Side-chain replacements in a minibinder against a gamma-glutamylcyclotransferase family protein

The starting design was a 93-residue minibinder whose second and third helices lay against a largely helical surface of its target, a gamma-glutamylcyclotransferase family protein. All structures and binding effects described here were predicted by computation, not measured experimentally.

Target sequence: MTDRSLPFFVYGTLRPGQRNHAHFLGGHCARIQPAVLPGALLHEGPGYPYLVADPDPRRRVHGELVTVRPGEFAQVLAALDLLEECRPDGSGLYVRRPLPVTVTTADSSTDTGATGTPGPGPTEQVTAWVYLAGPDEAARLRANPAPIASGSWPDPR

Starting design: RLFGRRGRRLSREERERFRRELTEIKEELLEAFKKALEERGVSKEKQEKAVEMAKDLLEIVIELAIEEAETDLGKIVRRMGDAFAIAYVYEVQ

A model of the two together, with the target as the first chain:
């Protein structure tokens, strides 16, 4: 396994309470913290959102920072790449990039467990793996944007 | 969802029959994968790790195909191909 062991920033179907969380992340998380990704936009997709980078740092996406339990990173990473159709040659539906996210709430509810390691605090930037729209879909969305104005999926508005 | 929109729900009997069919395909493809790794001279340690990862990922493909009622074998096998590519990159390269 050559990819860095980083937390994942989830903003779509992998969010707690959304349809893929239990199967792919359930039981694998040491920590889940509310977080925001600056410089990005969510767009409507067919039952899931797409995320595209945006040069305006005031554009934000809301989600969670998920830290995988020790020893489980490799299997979780492989399963998520499969789910997201993130191919090694970059040709898939999503691509995965390390990006800075900002934690918005102290992890007092899930951070005290077996690890003994404190999680990142409020306003702390953490590098996380983020799945973004792959190049074909990103180009289409940049040409014809369909933004989710709240920056949250599902859109609470 | 791995395959997109959910199709018509499958009955218990339909699920069992389809799972058996997909499991046979999985076993054939795993065998071919192992043979290809051997022919490429991949070390035994890497072969074992790659085959184990591929097996785990293929089980995910099968479970979600059943749950989502995806019956298009071409789509399912394409995603099985993705599982092998992932396993190869992560355990062999």

From the binder's second helix, Met53, Leu57, Ile60, Val61 and Leu64 covered a nonpolar patch formed by target Phe24, Ala78, Ala79 and Leu82. The third helix added packing through Ile86 and Val89 and polar bonds through Arg79, Asp82 and Tyr90, while the N-terminal loop contributed Arg1 and Leu2. Each mutant was compared with the working design, meaning the best sequence up to that point.

The first mutant was Leu2Trp/Val61Ala. Both original residues touched target Leu82, and the leucine also reached target Leu83. The calculation disfavored the pair. The tryptophan lay against target Arg19 instead and the alanine only grazed Leu82, suggesting that the nonpolar patch was less well covered.

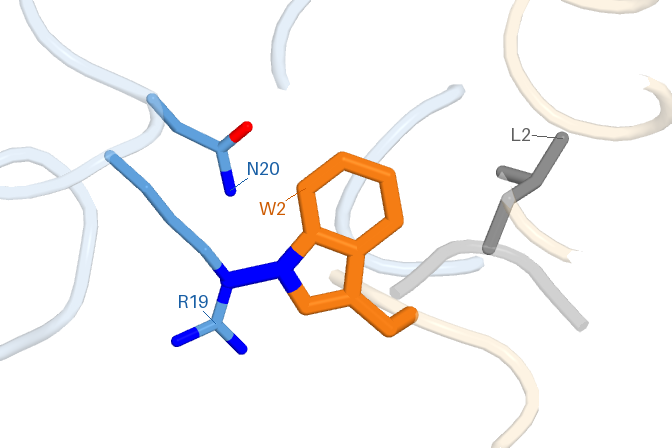
Leu2Trp is shown with the old side chain in gray, the new one in orange, and target Arg19 and Asn20 in blue. Dashes in these pictures mark polar contacts in a single prediction; the text follows the consensus of the predictions, so the two can differ.

Arg1Pro/Met53Tyr replaced an arginine that rested against the similarly charged target Arg19 and a methionine that touched target Ala78. It was strongly disfavored. The proline met target Tyr48 and Tyr94, and the tyrosine stayed on Ala78, but binder Leu57 and Ile60 lost target Ala78 and Leu82, respectively. The bulkier ring may have disturbed the seating of the second helix.

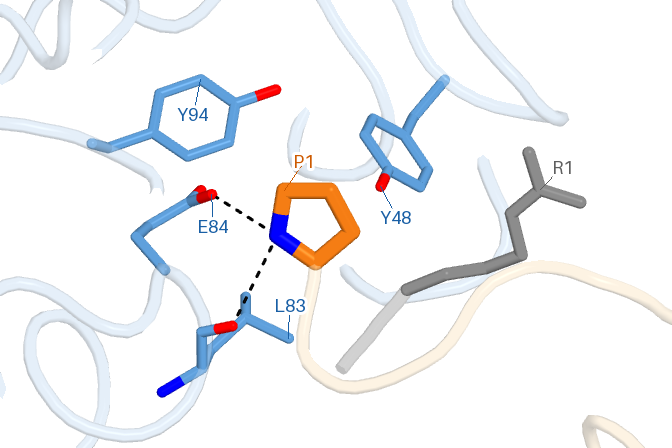
Arg1Pro is shown with target Tyr48, Leu83, Glu84 and Tyr94.

In the third helix, Asp82Pro/Val89Ile changed the residues that formed a salt bridge with target Arg87 and touched target Pro88. The calculation disfavored it heavily, and no reliable binding arrangement emerged. Proline can supply neither the charge nor a helical backbone NH, making it the likelier cause.

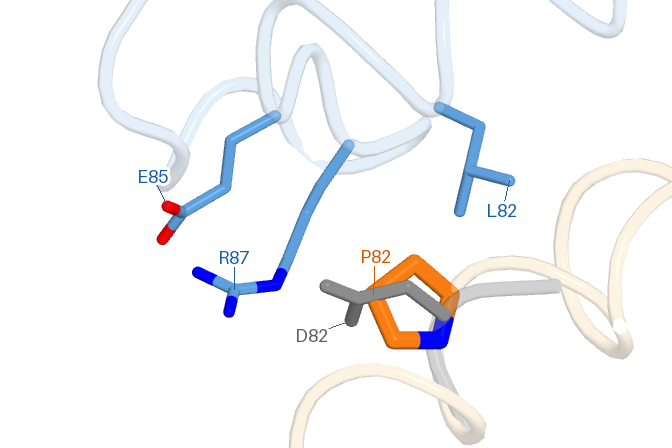
Asp82Pro is overlaid on the earlier pose beside target Leu82, Glu85 and Arg87.

Arg1Lys/Tyr90Phe altered the neighbor of target Arg19 along with a well-connected tyrosine. Binder Tyr90 hydrogen-bonded to target Asp3, Asp81 and Arg96, made a backbone hydrogen bond with target Met1, and lay against Met1, Leu77 and Ala78. This mutant was disfavored. The lysine remained by Arg19 and reached target Tyr48, while the phenylalanine kept only Leu77 and Ala78. The missing hydroxyl was a plausible source of the penalty.

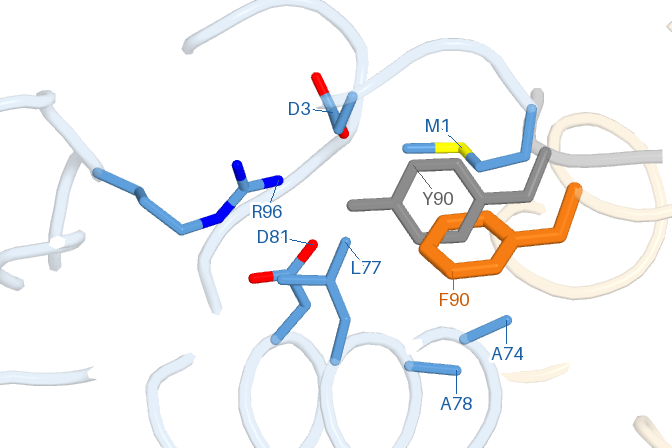
Tyr90Phe is shown with target Asp3, Leu77, Ala78, Asp81 and Arg96.

Ile60Leu/Tyr90Glu changed the same tyrosine and a second-helix isoleucine spanning target Phe24 and Leu82. The calculation disfavored this combination too. The leucine retained only Phe24, and the glutamate gave up the tyrosine's contacts while bringing negative charge near target Asp3. Lost packing, lost hydrogen bonds and repulsion could all have contributed.

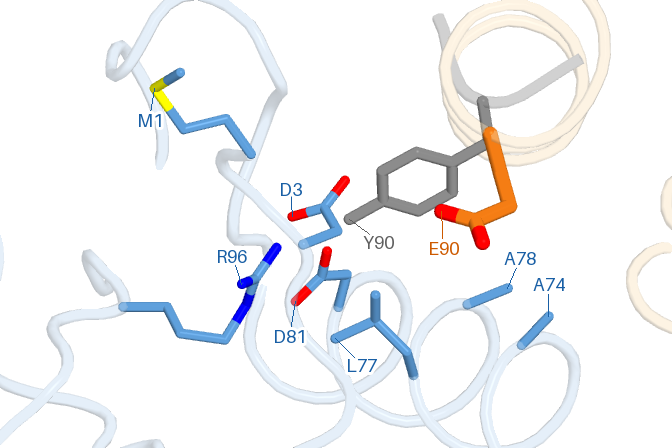
Tyr90Glu is shown with target Met1, Asp3, Asp81 and Arg96.

Arg1Ala/Asp82Met removed two charges, one beside target Arg19 and one paired with target Arg87. It was disfavored. The alanine touched target Thr13 and Leu83, and the methionine spread over target Leu82, Glu85, Cys86 and Arg87. This packing apparently did not compensate for the salt bridge or for a lost hydrogen bond between binder Tyr90 and target Asp3.

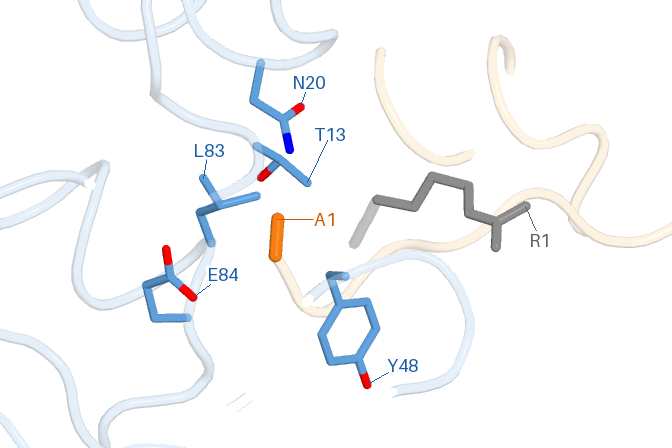
Arg1Ala is shown with target Thr13, Tyr48 and Leu83.

Arg1Pro/Val89Tyr changed the loop residue next to target Arg19 and the third-helix valine on target Pro88. The calculation favored it, and it became the working design. The proline settled against target Tyr48, and the tyrosine maintained the Pro88 contact. Relief of charge repulsion and the fit of an aromatic ring against proline were both possible reasons. Since Arg1Pro had also appeared in a strongly disfavored mutant, the accompanying replacement evidently mattered.

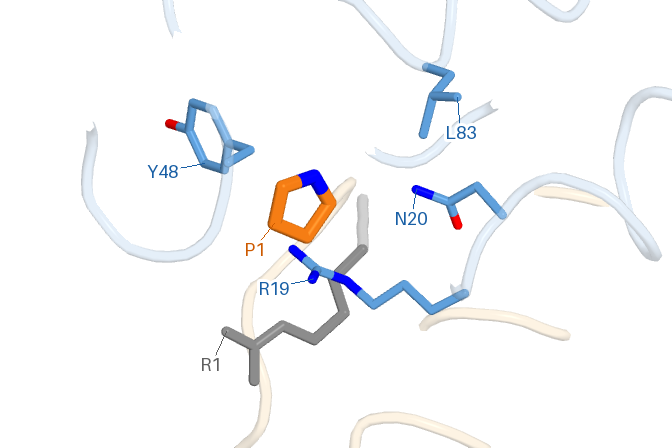
Arg1Pro is shown with target Arg19, Asn20, Tyr48 and Leu83.

Leu57Glu/Ala85Asn replaced a second-helix leucine seated on target Ala78, Ala79 and Leu82, and a third-helix alanine that just brushed target Pro88. It was disfavored by a wide margin. The binder adopted a different pose, with the glutamate paired to target Arg142 and the asparagine lacking a stable partner. A charge was probably hard to accommodate on the nonpolar patch.

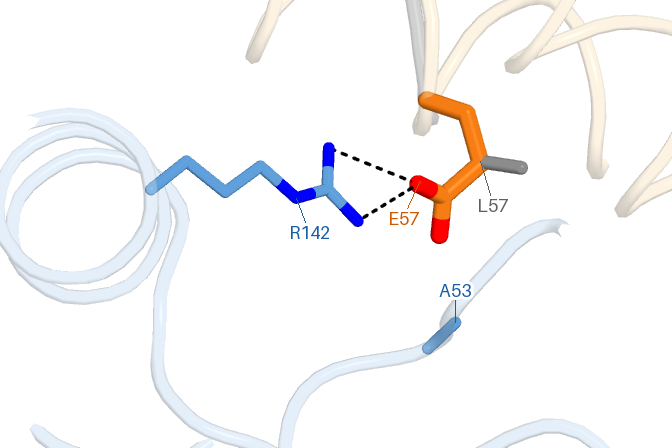
Leu57Glu is shown with target Ala53 and Arg142.

Leu57Glu/Tyr90Lys exchanged that leucine again, together with the tyrosine bonded to target Asp3, Asp81 and Arg96. The calculation strongly disfavored the mutant and could not place it with confidence. Introducing charges at two packing positions probably undermined both interface helices.

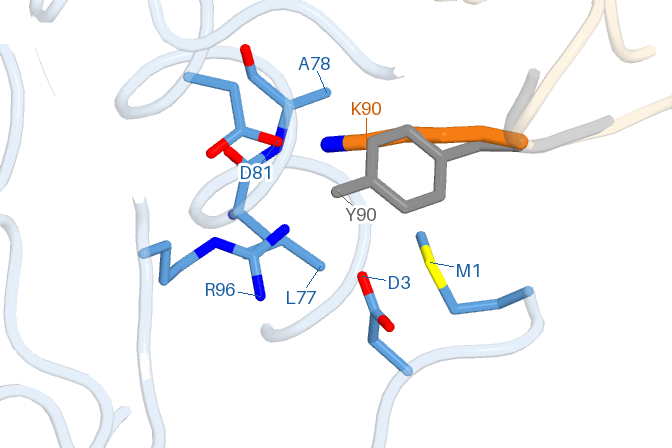
Tyr90Lys is overlaid on the earlier pose near target Asp3, Asp81 and Arg96.

Arg79Tyr/Ile86Val lay within the third helix. The arginine hydrogen-bonded to the backbone of target Leu82 and, in this working design, formed a salt bridge with target Glu85; the isoleucine contacted target Ala78, Asp81 and Leu82. The pair was strongly disfavored. The tyrosine hydrogen-bonded to Glu85 but missed the backbone, and the valine reached only Ala78. Binder Ile60 and Val61 also left target Leu82, so a looser hold on that residue likely outweighed contacts gained elsewhere.

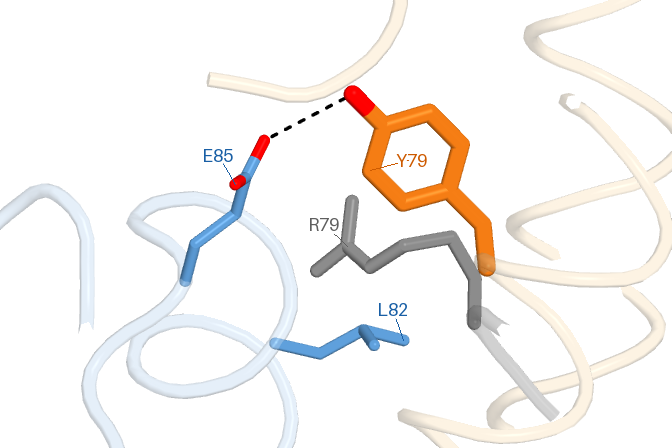
Arg79Tyr is shown with target Leu82 and Glu85.

Glu13Gly/Lys49Ala changed residues in the first and second helices, neither of which had a lasting contact with the target. The calculation was essentially indifferent, and the working design was retained. The new residues also made no lasting contact, consistent with positions outside the interface.

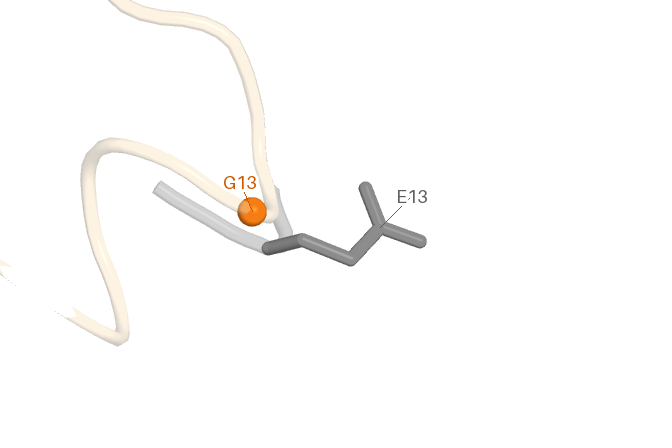
Glu13Gly is shown with no target residue near enough to draw.

Glu63Asp/Ile86Leu involved a second-helix glutamate without a regular partner and the isoleucine on target Ala78, Asp81 and Leu82. It was favored, and both replacements were carried forward. The aspartate touched target His23, while the leucine kept Asp81 and Leu82 and exchanged Ala78 for target Pro88. Leucine's shape and greater helix propensity may have helped, although the two effects were not separated.

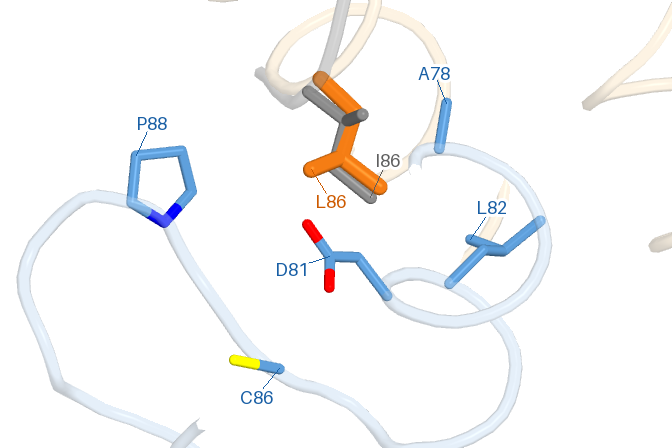
Ile86Leu is shown with target Ala78, Asp81, Leu82 and Pro88.

Asp56Phe/Glu68Asn replaced two acidic residues of the second helix that made no consistent target contact. The calculation favored this mutant, which became the working design. The phenylalanine rested on target Gln75 and Ala79, whereas the asparagine remained unengaged. The ring plausibly extended the buried surface, though removing negative charge may also have mattered.

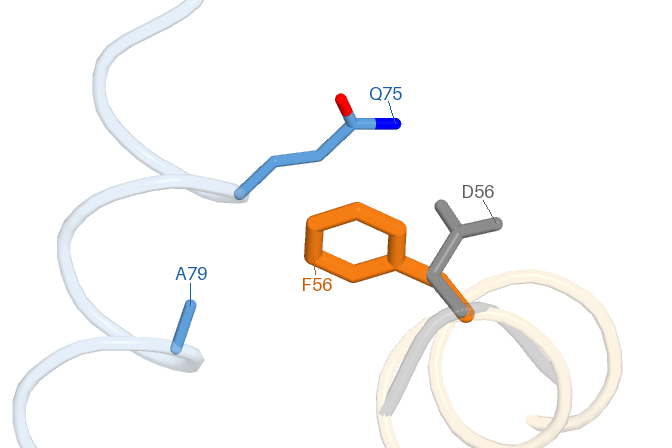
Asp56Phe is shown with target Gln75 and Ala79.

Pro1Gly/Leu57Ala changed the proline, by then against target Tyr48, Leu93 and Tyr94, and the leucine on target Ala78, Ala79 and Leu82. It was heavily disfavored. The glycine only skimmed target Leu83 and Glu85, and the alanine scarcely reached Leu82, which binder Ile60 and Val61 also lost. Both new residues were probably too small to fill their sites.

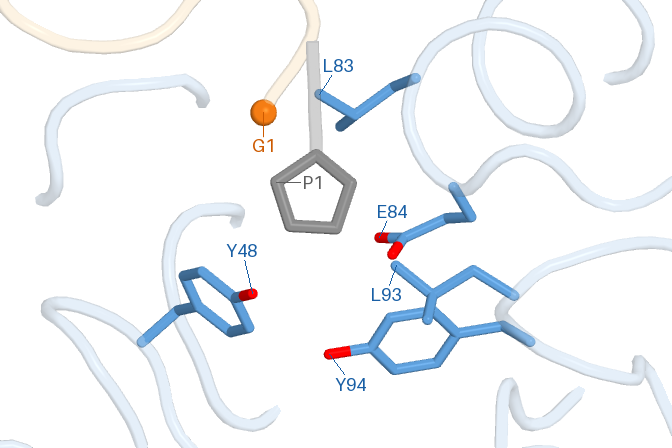
Pro1Gly is shown with target Tyr48, Leu83, Leu93 and Tyr94.

Leu64Arg/Tyr90Trp replaced the second-helix leucine on target Phe24 and the tyrosine linking target Asp3, Asp81 and Arg96. The calculation disfavored it strongly. The binder shifted, with the arginine hydrogen-bonding to the backbone of target Leu83 and the tryptophan lying on target Ala79. A charge likely suited Phe24 poorly, and the larger ring did not reproduce the tyrosine's hydrogen bonds.

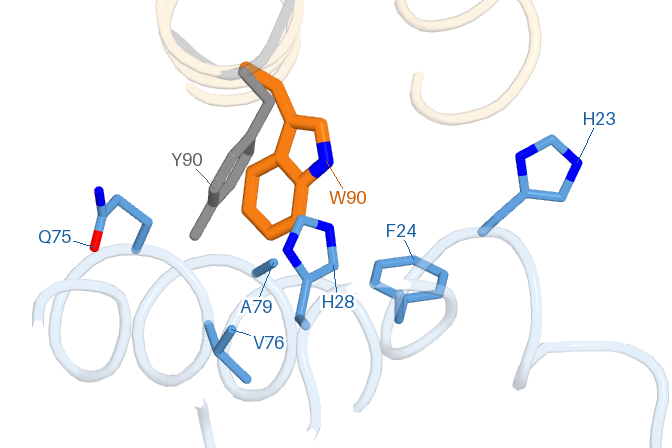
Tyr90Trp is shown with target His23, Phe24, Gln75 and Ala79.

Pro1Tyr/Leu57Tyr put aromatic rings in place of the proline on target Tyr48, Leu93 and Tyr94 and the leucine on target Ala78, Ala79 and Leu82. It was disfavored by a large margin. Binder Tyr1 gained packing and hydrogen bonds to target Thr13 and Glu85, but binder Tyr57 and Phe56 no longer reached target Ala79, and binder Met53 and Val61 also lost their packing. Crowding along the second helix may have cost more than the loop gained.

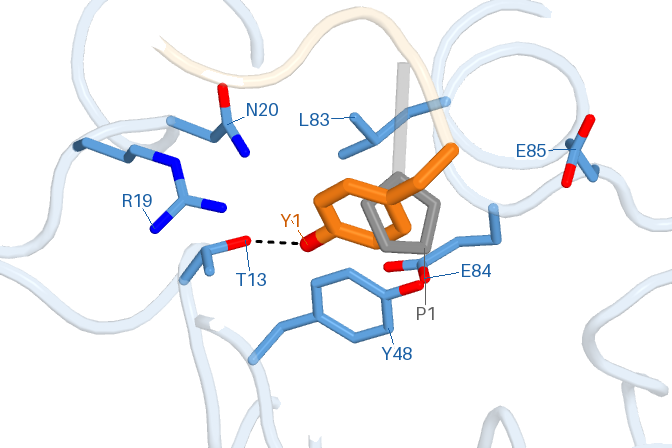
Pro1Tyr is shown with target Thr13, Tyr48, Leu83, Glu84 and Glu85.

The best design overall carried Arg1Pro/Asp56Phe/Glu63Asp/Glu68Asn/Ile86Leu/Val89Tyr. The calculation strongly favored it over the starting design, and its interface was predicted with confidence.

Final design: PLFGRRGRRLSREERERFRRELTEIKEELLEAFKKALEERGVSKEKQEKAVEMAKFLLEIVIDLAIENAETDLGKIVRRMGDAFALAYYYEVQ

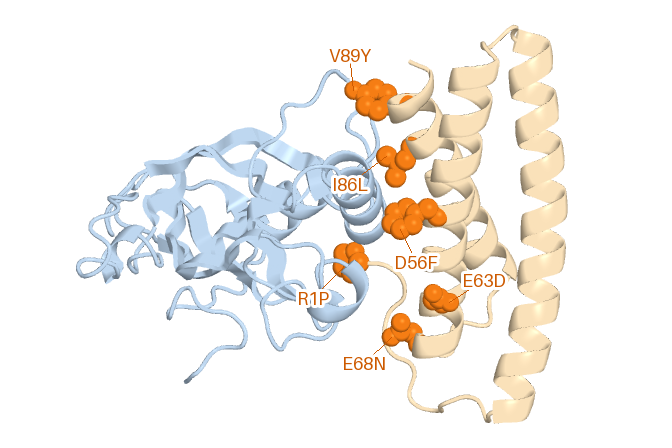
The final complex is shown with the target in pale blue, the binder in pale orange, and side chains that differ from the start as orange spheres.

Taken together, the predictions favored close nonpolar packing around target Leu82, Ala78, Ala79 and Phe24. Binder Leu2, Met53, Leu57, Ile60, Val61, Leu64 and Leu86 supplied medium-sized side chains there. Rings were accommodated at the margins, with binder Pro1 on target Tyr48, Leu93 and Tyr94, binder Phe56 on target Gln75 and Ala79, and binder Tyr89 on target Pro88. The favored designs also kept the third helix's polar anchors: Arg79 for the backbone of target Leu82, Asp82 for target Arg87, and Tyr90 for target Asp3, Asp81 and Arg96. Because replacements came in pairs, individual preferences remained inferences. Within that limit, the predictions argued against charge at binder positions 57 and 64, large aromatics at 2, 53 and 57, smaller side chains at 57, 61 and 86, proline within the third helix, and loss of any polar anchor.